The surface covered by the binder was formed largely by loops of the target, a histidine phosphatase family protein from Planctomycetota, with contributions from neighboring helices. It was rich in aspartate and glutamate, interspersed with arginines and hydrophobic side chains. The binder was a nanobody (VHH), and both chains are numbered sequentially here, without an antibody numbering scheme.

Target sequence: MPRSEDDLMPGTTLWLFRPAETAWDAEQRLRGSTDLPAIEESLAELRQRVARLGDGPEYLYHPADEAAIESARIVASRFACQVRAHRDLADPDFGLLEGLSLSEFERRFESRYAEWIASPLTVIPPEGEPLADARARILDALAEIFDRHPGKRIGIVLHVTALGIVRDALARGDGSRLWERVEGRTWCTQYTLPSDAALLLGD

Starting nanobody: QLQLVESGGGLVQAGGSMRLSCAASGSIEDDRMGWHRQAPGKQRELVAAIKNDGTLYDDSVKGRFTISRDNTKNTVYLQMNSLKVEDTAVYYCARSPKSGRIKNLYWGQGTQVTVSS

Structure prediction before any mutation:
């Protein structure tokens, strides 16, 4: 049977993995750029979840923080994948807001919290990274990864904000609904990306 | 390696004032410095933070507390005025380095502040 009239080669297969939680994640605090260890209970849970996956990536990328490194090692131990850090996959630097719990944020900073929820890409954390800039660098990192591994099975570990950004972009969003993309706390999502997936990431 | 030494806590009557200090073992010039507190049975909460010229205060202390820093002494301060019984807590100094995508968080040992009625 001639292969020239088969469907085009499938695009990239992508797994997005939520890492093991730090203490601040478990306490629902804005962690951002703060490097904290993963809690052991969450690492154990991640091992169980990864063990149930039937298929996985050949290449695994993660941000450079301790919890993401440990989580990537757990995923890689299940699948014989090449593991690489990519610093531009990090969650946004929330600046002076880091350490604040979401409930305290909502209660004590009502108008700033309202902007945070309704218009996340307009948010500029004081002494932090504008969320629009974080979105741009994270999507640029994904585009670079896709270009490096055309047609391959790729995994990416992403903390909650970066995960929302990427899920929203893959849904062809403009970033305004990024928090909705992480509301369900799904630990792993898989995509089969068509050849035009780079257009979703801005090239 | 990095050390944070808090001082200045103790007992004070409501309406009084107190100044906490946190001396760091190295330059803090561009670091994010902060004060957190933990009352009995509660989670540790952010009180105030400073980075460069920017400051952030919890609403419950805004107007009463002032965070400041002296880069020549590598020391950050929390001036607490008009103290209330609900300000009673262990106060912790926190430090994050100035740059990078990933920043370690360093804590002091804490200093007790007790506000009596």
């Amino acid at each position: 049977m001639p292969r020239s009239e088969d469907d085009l080669m499938p695009g990239t297969t992508l797994w997005l993995f939520r890492p093991a939680e730090t203490a601040w994640d478990a306490e629902q605090r804005l962690r951002g750029s703060t490097d904290l260890p993963a809690i052991e209970e969450s690492l154990a849970e991640l091992r169980q979840r990864v063990a149930r996956l039937g298929d996985g990536p050949e290449y695994l990328y993660h941000p450079a923080d301790e919890a993401a490194i440990e989580s990537a090692r757990i995923v890689a131990s299940r699948f014989a994948c090449q593991v690489r850090a990519h610093r531009d996959l990090a969650d946004p630097d929330f600046g002076l807001l880091e350490g604040l719990s979401l409930s305290e944020f909502e209660r004590r900073f009502e108008s700033r919290y309202a902007e945070w929820i309704a218009s996340p890409l307009t948010v500029i954390p004081p002494e932090g990274e504008p969320l629009a800039d974080a979105r741009a660098r994270i999507l640029d990192a994904l585009a670079e990864i896709f270009d490096r591994h055309p047609g391959k099975r790729i995994g990416i570990v992403l903390h909650v904000t970066a995960l929302g950004i990427v899920r929203d972009a893959l849904a062809r969003g403009d970033g305004s609904r990024l928090w909705e993309r992480v509301e369900g706390r799904t630990w792993c999502t898989q995509y089969t990306l068509p050849s035009d997936a780079a257009l979703l990431l801005g090239d | 390696q990095l050390q944070l030494v808090e001082s200045g806590g103790g007992l004070v009557q409501a309406g009084g004032s107190m100044r906490l200090s946190c001396a760091a073992s190295g330059s803090i010039e561009d670091d994010r410095m902060g004060w957190h507190r933990q009352a009995p049975g509660k989670q540790r909460e952010l009180v105030a933070a400073i980075k460069n010229d920017g400051t952030l205060y919890d609403d419950s202390v805004k107007g009463r507390f002032t965070i400041s820093r002296d880069n020549t002494k590598n020391t950050v301060y929390l001036q607490m005025n008009s103290l209330k019984v609900e300000d009673t807590a262990v106060y912790y100094c926190a430090r994050s380095p100035k740059s990078g995508r990933i920043k370690n968080l360093y804590w002091g040992q804490g200093t007790q502040v007790t506000v009596s009625s």

All structures and outcomes reported here were predicted by a structural model and, although plausible, have not been verified by experiment.

In the starting complex, the nanobody's CDR3 loop hydrogen bonded, backbone to backbone, with target Ser33 and Asp35, and formed salt bridges with target Asp88, Asp93 and Glu129. Arg32 of CDR1 bonded to the backbone of target Gly95, Leu96 and Glu98, while CDR2 lay against target Leu96, Leu97, Arg108, Phe109 and Glu127. Each trial made one mutation in the current lead, the best design up to that point, and was judged against it.

The first trial, I102L in CDR3, was computed to be strongly favorable. Leucine rested against target Asp35, Ala64 and Asp65, just as isoleucine had. Elsewhere, binder Lys98 gained a salt bridge to target Asp93, and binder Lys103 added a hydrogen bond to target Ser33 and a salt bridge to Glu98, although binder Lys51 lost its bond to the backbone of target Glu127. Moving the side-chain branch one carbon away from the backbone may have let the loop settle more closely. I102L was carried forward.

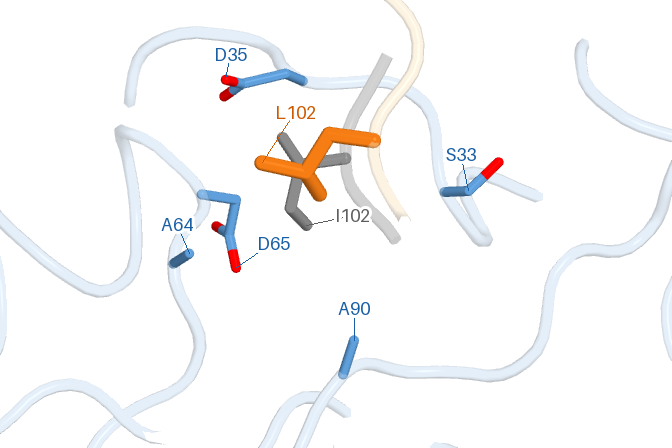
The I102L site, with the old side chain in gray, the new one in orange, and target Ser33, Asp35, Ala64, Asp65 and Ala90 in blue. Each close-up shows one of several predicted models, with close polar atoms joined by dashes; the description keeps to bonds found in a majority of the models.

A49I, in CDR2, was computed to be highly unfavorable. Alanine had only grazed target Leu96, and with isoleucine the nanobody could not be placed reliably on the target. There may have been too little room for a larger, branched side chain.

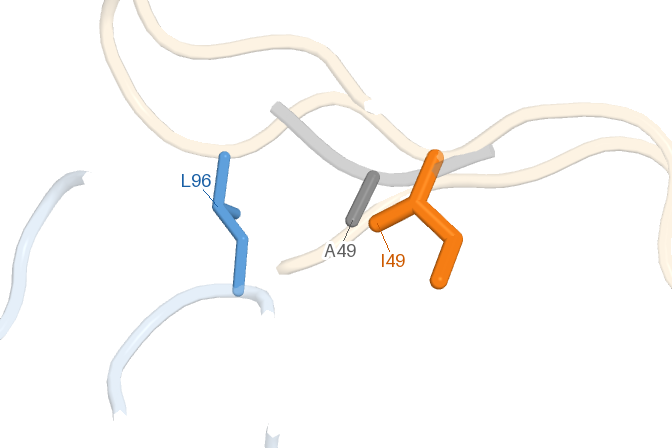
The A49I mutation beside target Leu96.

A strongly unfavorable result was computed for R101K in CDR3. Arginine had lain against target Asp88, Ala90 and Arg137 and formed salt bridges with Asp88 and Glu129, despite the nearby positive charge of Arg137. Lysine merely brushed target Ser33, Arg87 and Asp88, and the contacts of binder Lys98 with target Asp93 and binder Leu105 with target Thr34 disappeared. Charge alone therefore seemed insufficient, perhaps because engaging both carboxylates required the reach and breadth of a guanidinium group.

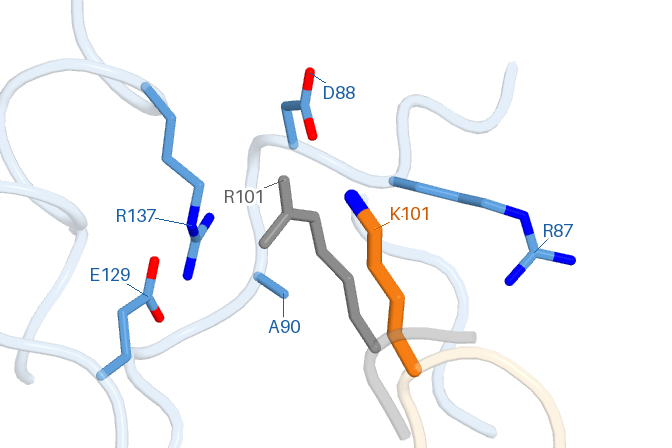
The R101K mutation among target Arg87, Asp88, Ala90, Glu129 and Arg137.

Removing a CDR3 side chain with L102G was computed to be very unfavorable. Leucine had fitted against target Asp35, Ala64 and Asp65, whereas the glycine variant yielded no dependable model of the complex. Glycine probably gave up that packing and also made the loop more flexible.

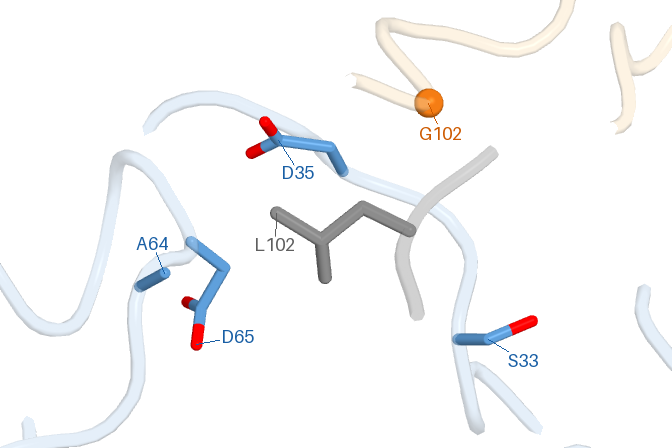
The L102G variant overlaid on the current lead's pose, with target Ser33, Asp35, Ala64 and Asp65.

The charge reversal K103D, in CDR3, was computed to be strongly unfavorable. Lysine had paired its backbone with target Ser33 and Asp35 and formed salt bridges with Asp93 and Glu98, but aspartate made only glancing contact with target Leu36. The nanobody shifted, picking up contacts with target Arg108 and Glu127 while losing its framework hydrogen bonds to target Arg29 and the bridge from binder Arg101 to target Asp88. Repulsion between the new carboxylate and the acidic surface was a likely cause.

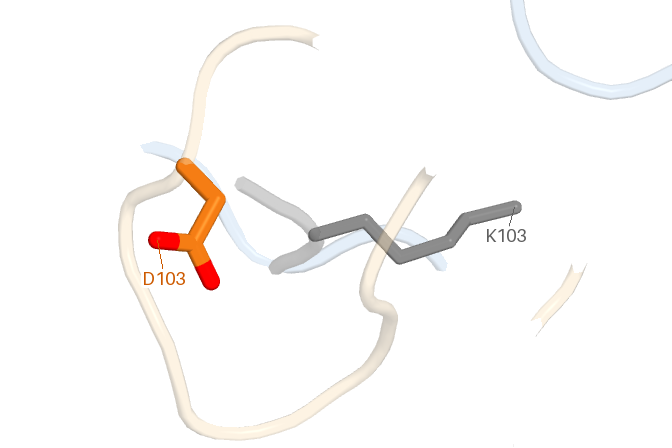
The K103D mutation with the earlier binder overlaid on the new pose, with no target residue near enough to be drawn.

R101Q put a neutral amide in CDR3 and was computed to be unfavorable by a wide margin. No trustworthy pose emerged, so its contacts could not be assessed. Glutamine can donate hydrogen bonds, but presumably could not replace the salt bridges from arginine to target Asp88 and Glu129.

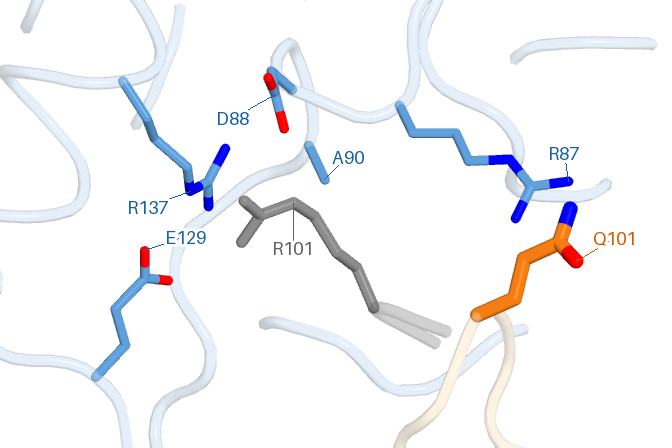
The R101Q variant superimposed on the current lead's pose, near target Asp88, Glu129 and Arg137.

At the same position, R101W was computed to be highly unfavorable. The arrangement of the complex became uncertain. Tryptophan offers a large, flat surface but no charge, which suggested that bulk could not substitute for arginine's pairing with the two target carboxylates.

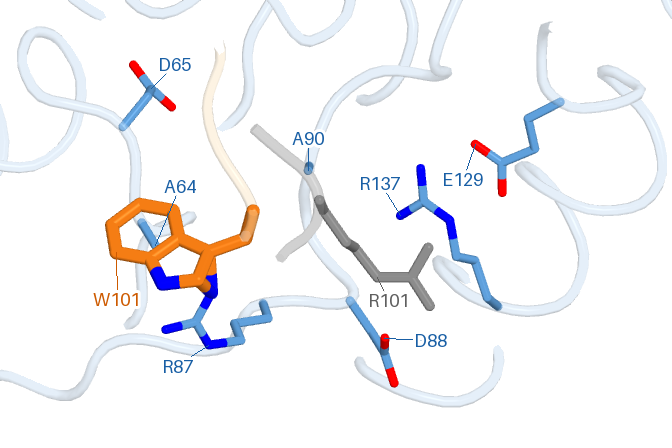
The R101W mutation with target Ala64, Asp65, Arg87, Asp88, Ala90, Glu129 and Arg137.

For K103L, the computed effect was strongly unfavorable. Leucine kept no stable contact with the target, losing even the backbone bonds that lysine had made to Ser33 and Asp35. Binder Arg32 exchanged its bonds to the backbone of target Leu96 and Glu98 for a salt bridge with Glu98, and binder Gln43 lost its bond to target Arg29. A side chain with no hydrogen-bonding group appeared poorly suited to this polar site.

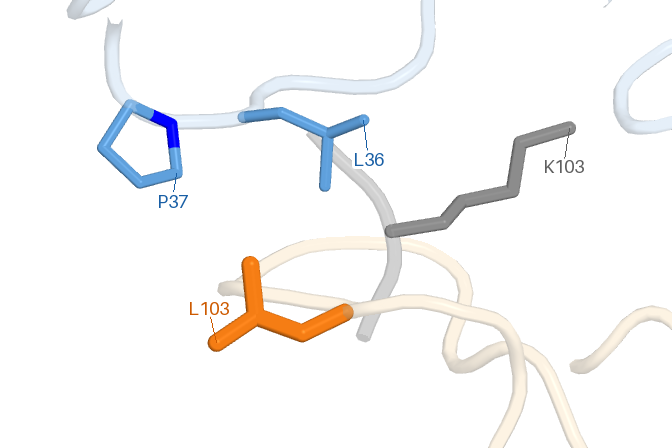
The K103L mutation with the earlier binder overlaid on the new pose, alongside target Leu36 and Pro37.

In CDR2, K51Y was computed to be very unfavorable. Lysine had rested on target Glu127, and tyrosine reached both Glu127 and Leu96. However, binder Gln43 lost its hydrogen bond to target Arg29, and binder Leu102 its packing against target Asp35. The added local contact may have been outweighed by these distant losses and by the removal of a positive charge beside a glutamate.

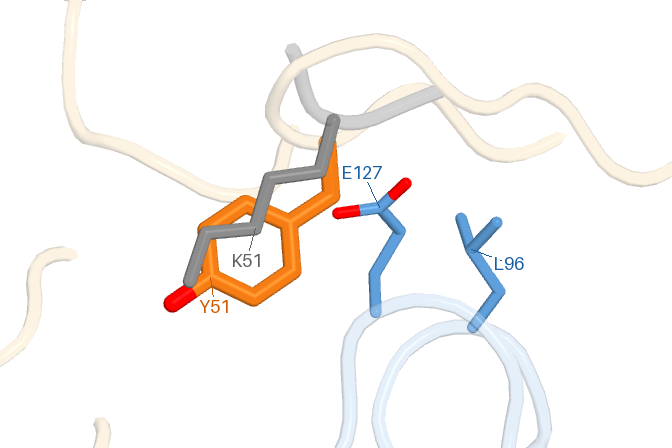
The K51Y mutation next to target Leu96 and Glu127.

G54W, also in CDR2, was computed to be unfavorable. Glycine had scarcely reached target Leu96 and Glu127, whereas tryptophan lay against Leu96 and Pro126. Framework residues Gln43 and Arg44 both lost their hydrogen bonds to target Arg29, suggesting that accommodating the large ring disturbed another part of the interface.

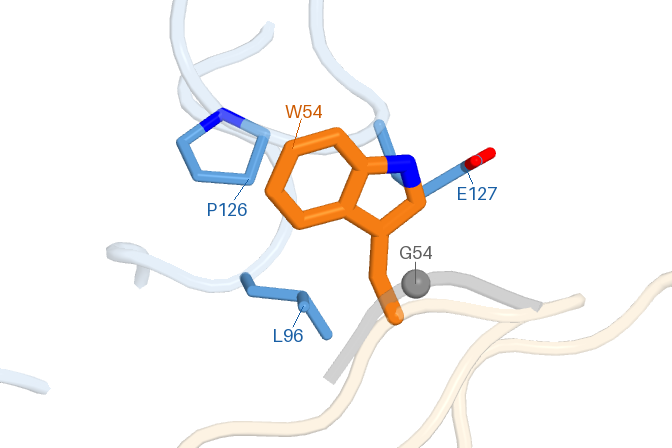
The G54W mutation with target Leu96, Pro126 and Glu127.

Introducing an aromatic ring into CDR3 with L102Y was computed to be strongly unfavorable. Tyrosine kept the contacts with target Ala64 and Asp65, reached Ala90 and hydrogen bonded to the Ala64 backbone, but gave up leucine's contact with Asp35. Binder Asp59 gained a salt bridge to target Arg108, while binder Arg32 lost its bond to the backbone of target Leu96. These contacts did not readily explain so large a penalty.

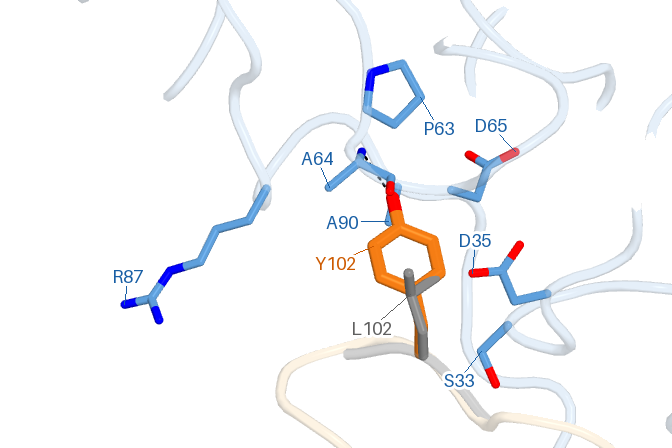
The L102Y mutation among target residues including Asp35, Ala64, Asp65 and Ala90.

The L102H trial gave a highly unfavorable computed result. No reliable pose was obtained for comparison with leucine's packing against target Asp35, Ala64 and Asp65. Taken with the isoleucine, glycine and tyrosine variants, this suggested a site selective for the size and shape of leucine.

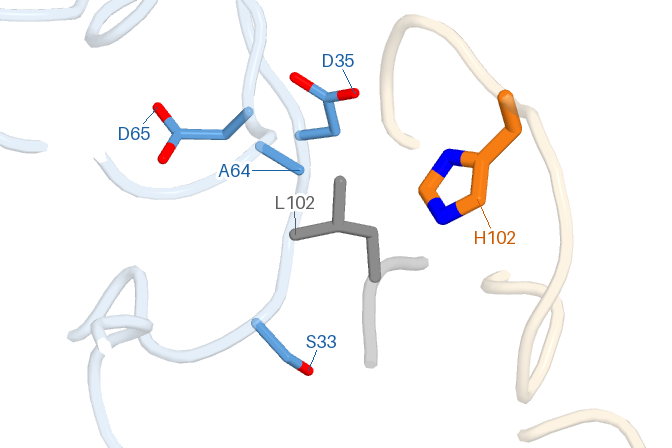
The L102H variant placed on the current lead's pose, with target Ser33, Asp35, Ala64 and Asp65.

R101N was computed to be far less favorable than the current lead. In place of arginine's salt bridges to target Asp88 and Glu129, asparagine only skimmed target Ser33 and Arg87. Binder Leu102 gained contact with target Ser33, but binder Lys98 lost its bridge to target Asp93. The short, neutral side chain apparently could not engage the acidic pair.

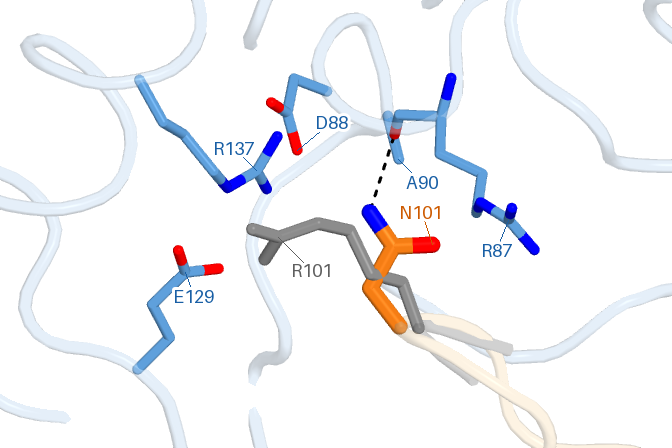
The R101N mutation with target Arg87, Asp88, Ala90, Glu129 and Arg137.

Reversing the charge at that position, with R101E, was computed to be strongly unfavorable. The model could not position this variant with confidence. Glutamate might in principle have paired with target Arg137, but repulsion from target Asp88 and Glu129 probably dominated.

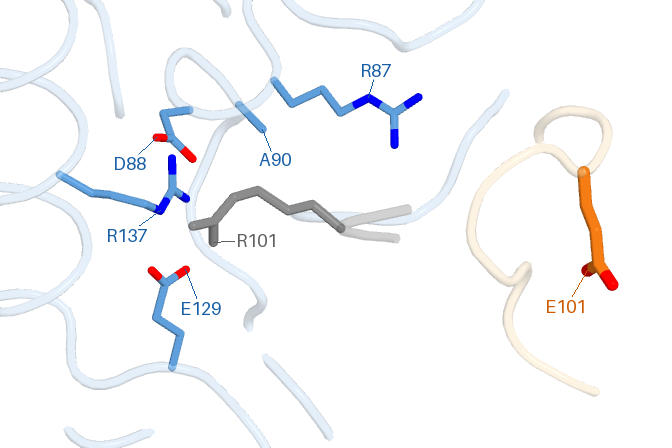
The R101E variant overlaid on the current lead's pose, near target Asp88, Glu129 and Arg137.

In CDR2, G54T was computed to be favorable. Where glycine had made only marginal contact, threonine packed against target Leu96 and Glu127 and hydrogen bonded to Glu127. Its methyl and hydroxyl groups plausibly suited a site where a hydrophobic residue adjoined an acidic one, and unlike tryptophan it cost no contacts elsewhere. The current lead became I102L+G54T.

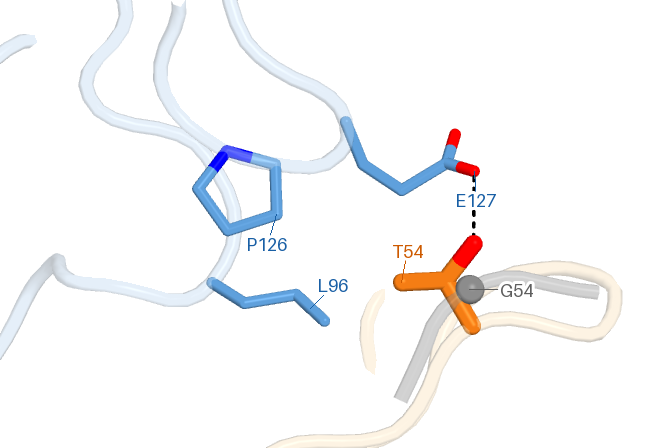
The G54T mutation with target Leu96, Pro126 and Glu127.

L102H, repeated on this new background, was computed to be very unfavorable. As before, the complex could not be modelled reliably. The added CDR2 contacts evidently did not compensate for replacing the leucine that lay against target Asp35, Ala64 and Asp65.

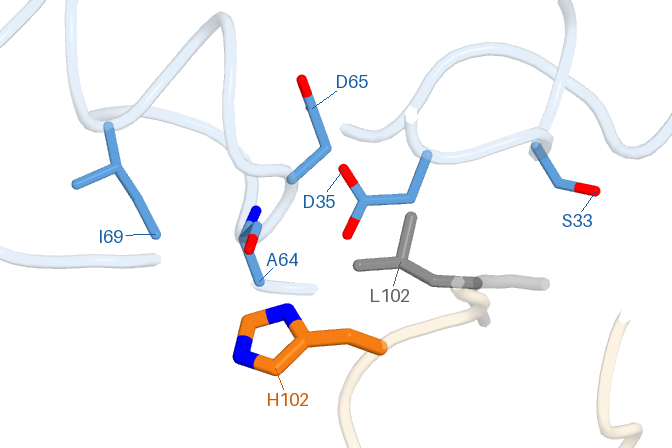
The L102H mutation near target Ser33, Asp35, Ala64, Asp65 and Ile69.

A strongly unfavorable effect was computed for L105M in CDR3. Leucine had nestled against target Trp24, Thr34 and Leu36, while the methionine variant had no well-defined placement. Since both residues are hydrophobic, this patch may have preferred a compact, branched side chain to a longer, more flexible one.

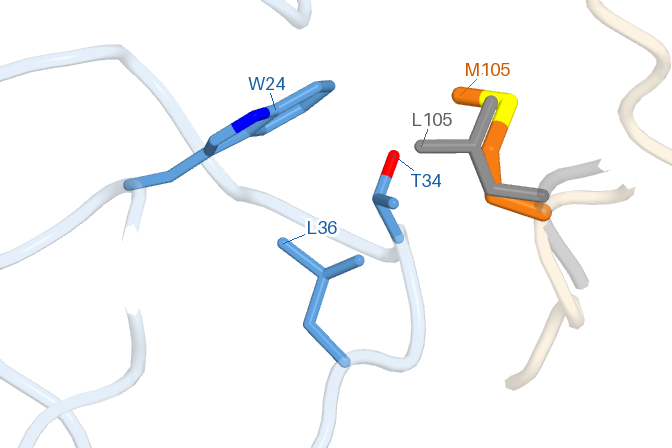
The L105M mutation beside target Trp24, Thr34 and Leu36.

K103Y, in CDR3, was computed to be favorable. Tyrosine preserved the backbone pairing with target Ser33 and Asp35. It gave up lysine's salt bridges to target Asp93 and Glu98 and its additional bond to Ser33, instead packing against Ser33 and hydrogen bonding to Asp93. Binder Arg32 gained a salt bridge to target Asp93, a hydrogen bond to Thr34 and packing against Gly95, while releasing the backbone of Leu96 and Glu98. Binder Gln43 lost contact with target Glu27. A positive charge was thus dispensable at position 103, possibly because tyrosine still offered Asp93 a hydrogen-bond donor while binder Arg32 took over the charge pairing. The mutation was retained.

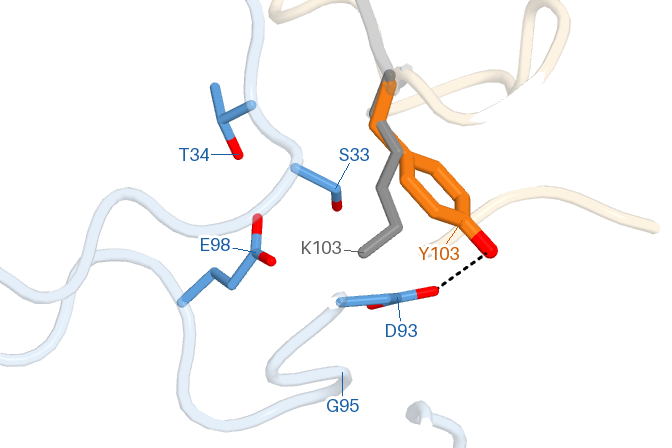
The K103Y mutation among target Ser33, Thr34, Asp93, Gly95 and Glu98.

The best design overall was I102L+G54T+K103Y. It was computed to be far more favorable than the starting nanobody, and its interface was predicted with confidence.

Final nanobody: QLQLVESGGGLVQAGGSMRLSCAASGSIEDDRMGWHRQAPGKQRELVAAIKNDTTLYDDSVKGRFTISRDNTKNTVYLQMNSLKVEDTAVYYCARSPKSGRLYNLYWGQGTQVTVSS

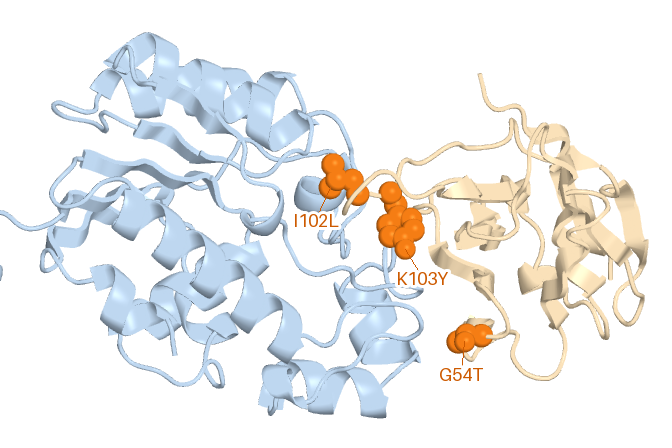
The final complex, with the target in pale blue, the binder in pale orange and the side chains changed by I102L+G54T+K103Y as orange spheres.

Taken together, the predictions favored a binder anchored by a closely fitted CDR3. They called for arginine at position 101 to bridge target Asp88 and Glu129, leucine at 102 against target Asp35, Ala64 and Asp65, and leucine at 105 against target Trp24, Thr34 and Leu36. Position 103 was best served by a long hydrogen-bond donor that reached target Asp93 and preserved the backbone pairing, with tyrosine preferred to lysine. In CDR2, they favored a small alanine at 49, lysine at 51 and a compact, polar threonine at 54, around target Leu96 and Glu127. Binder Arg32, Leu56 and Asp58 also contributed salt bridges or packing, but were never varied. The changes to avoid, on this computed evidence, were acidic residues at 101 or 103, a purely hydrophobic residue at 103, glycine or rings at 102, and bulky replacements at 49, 51 or 54. Even the conservative R101K and L105M were predicted to be costly, suggesting that this surface selected for side-chain shape as well as charge and hydrophobicity.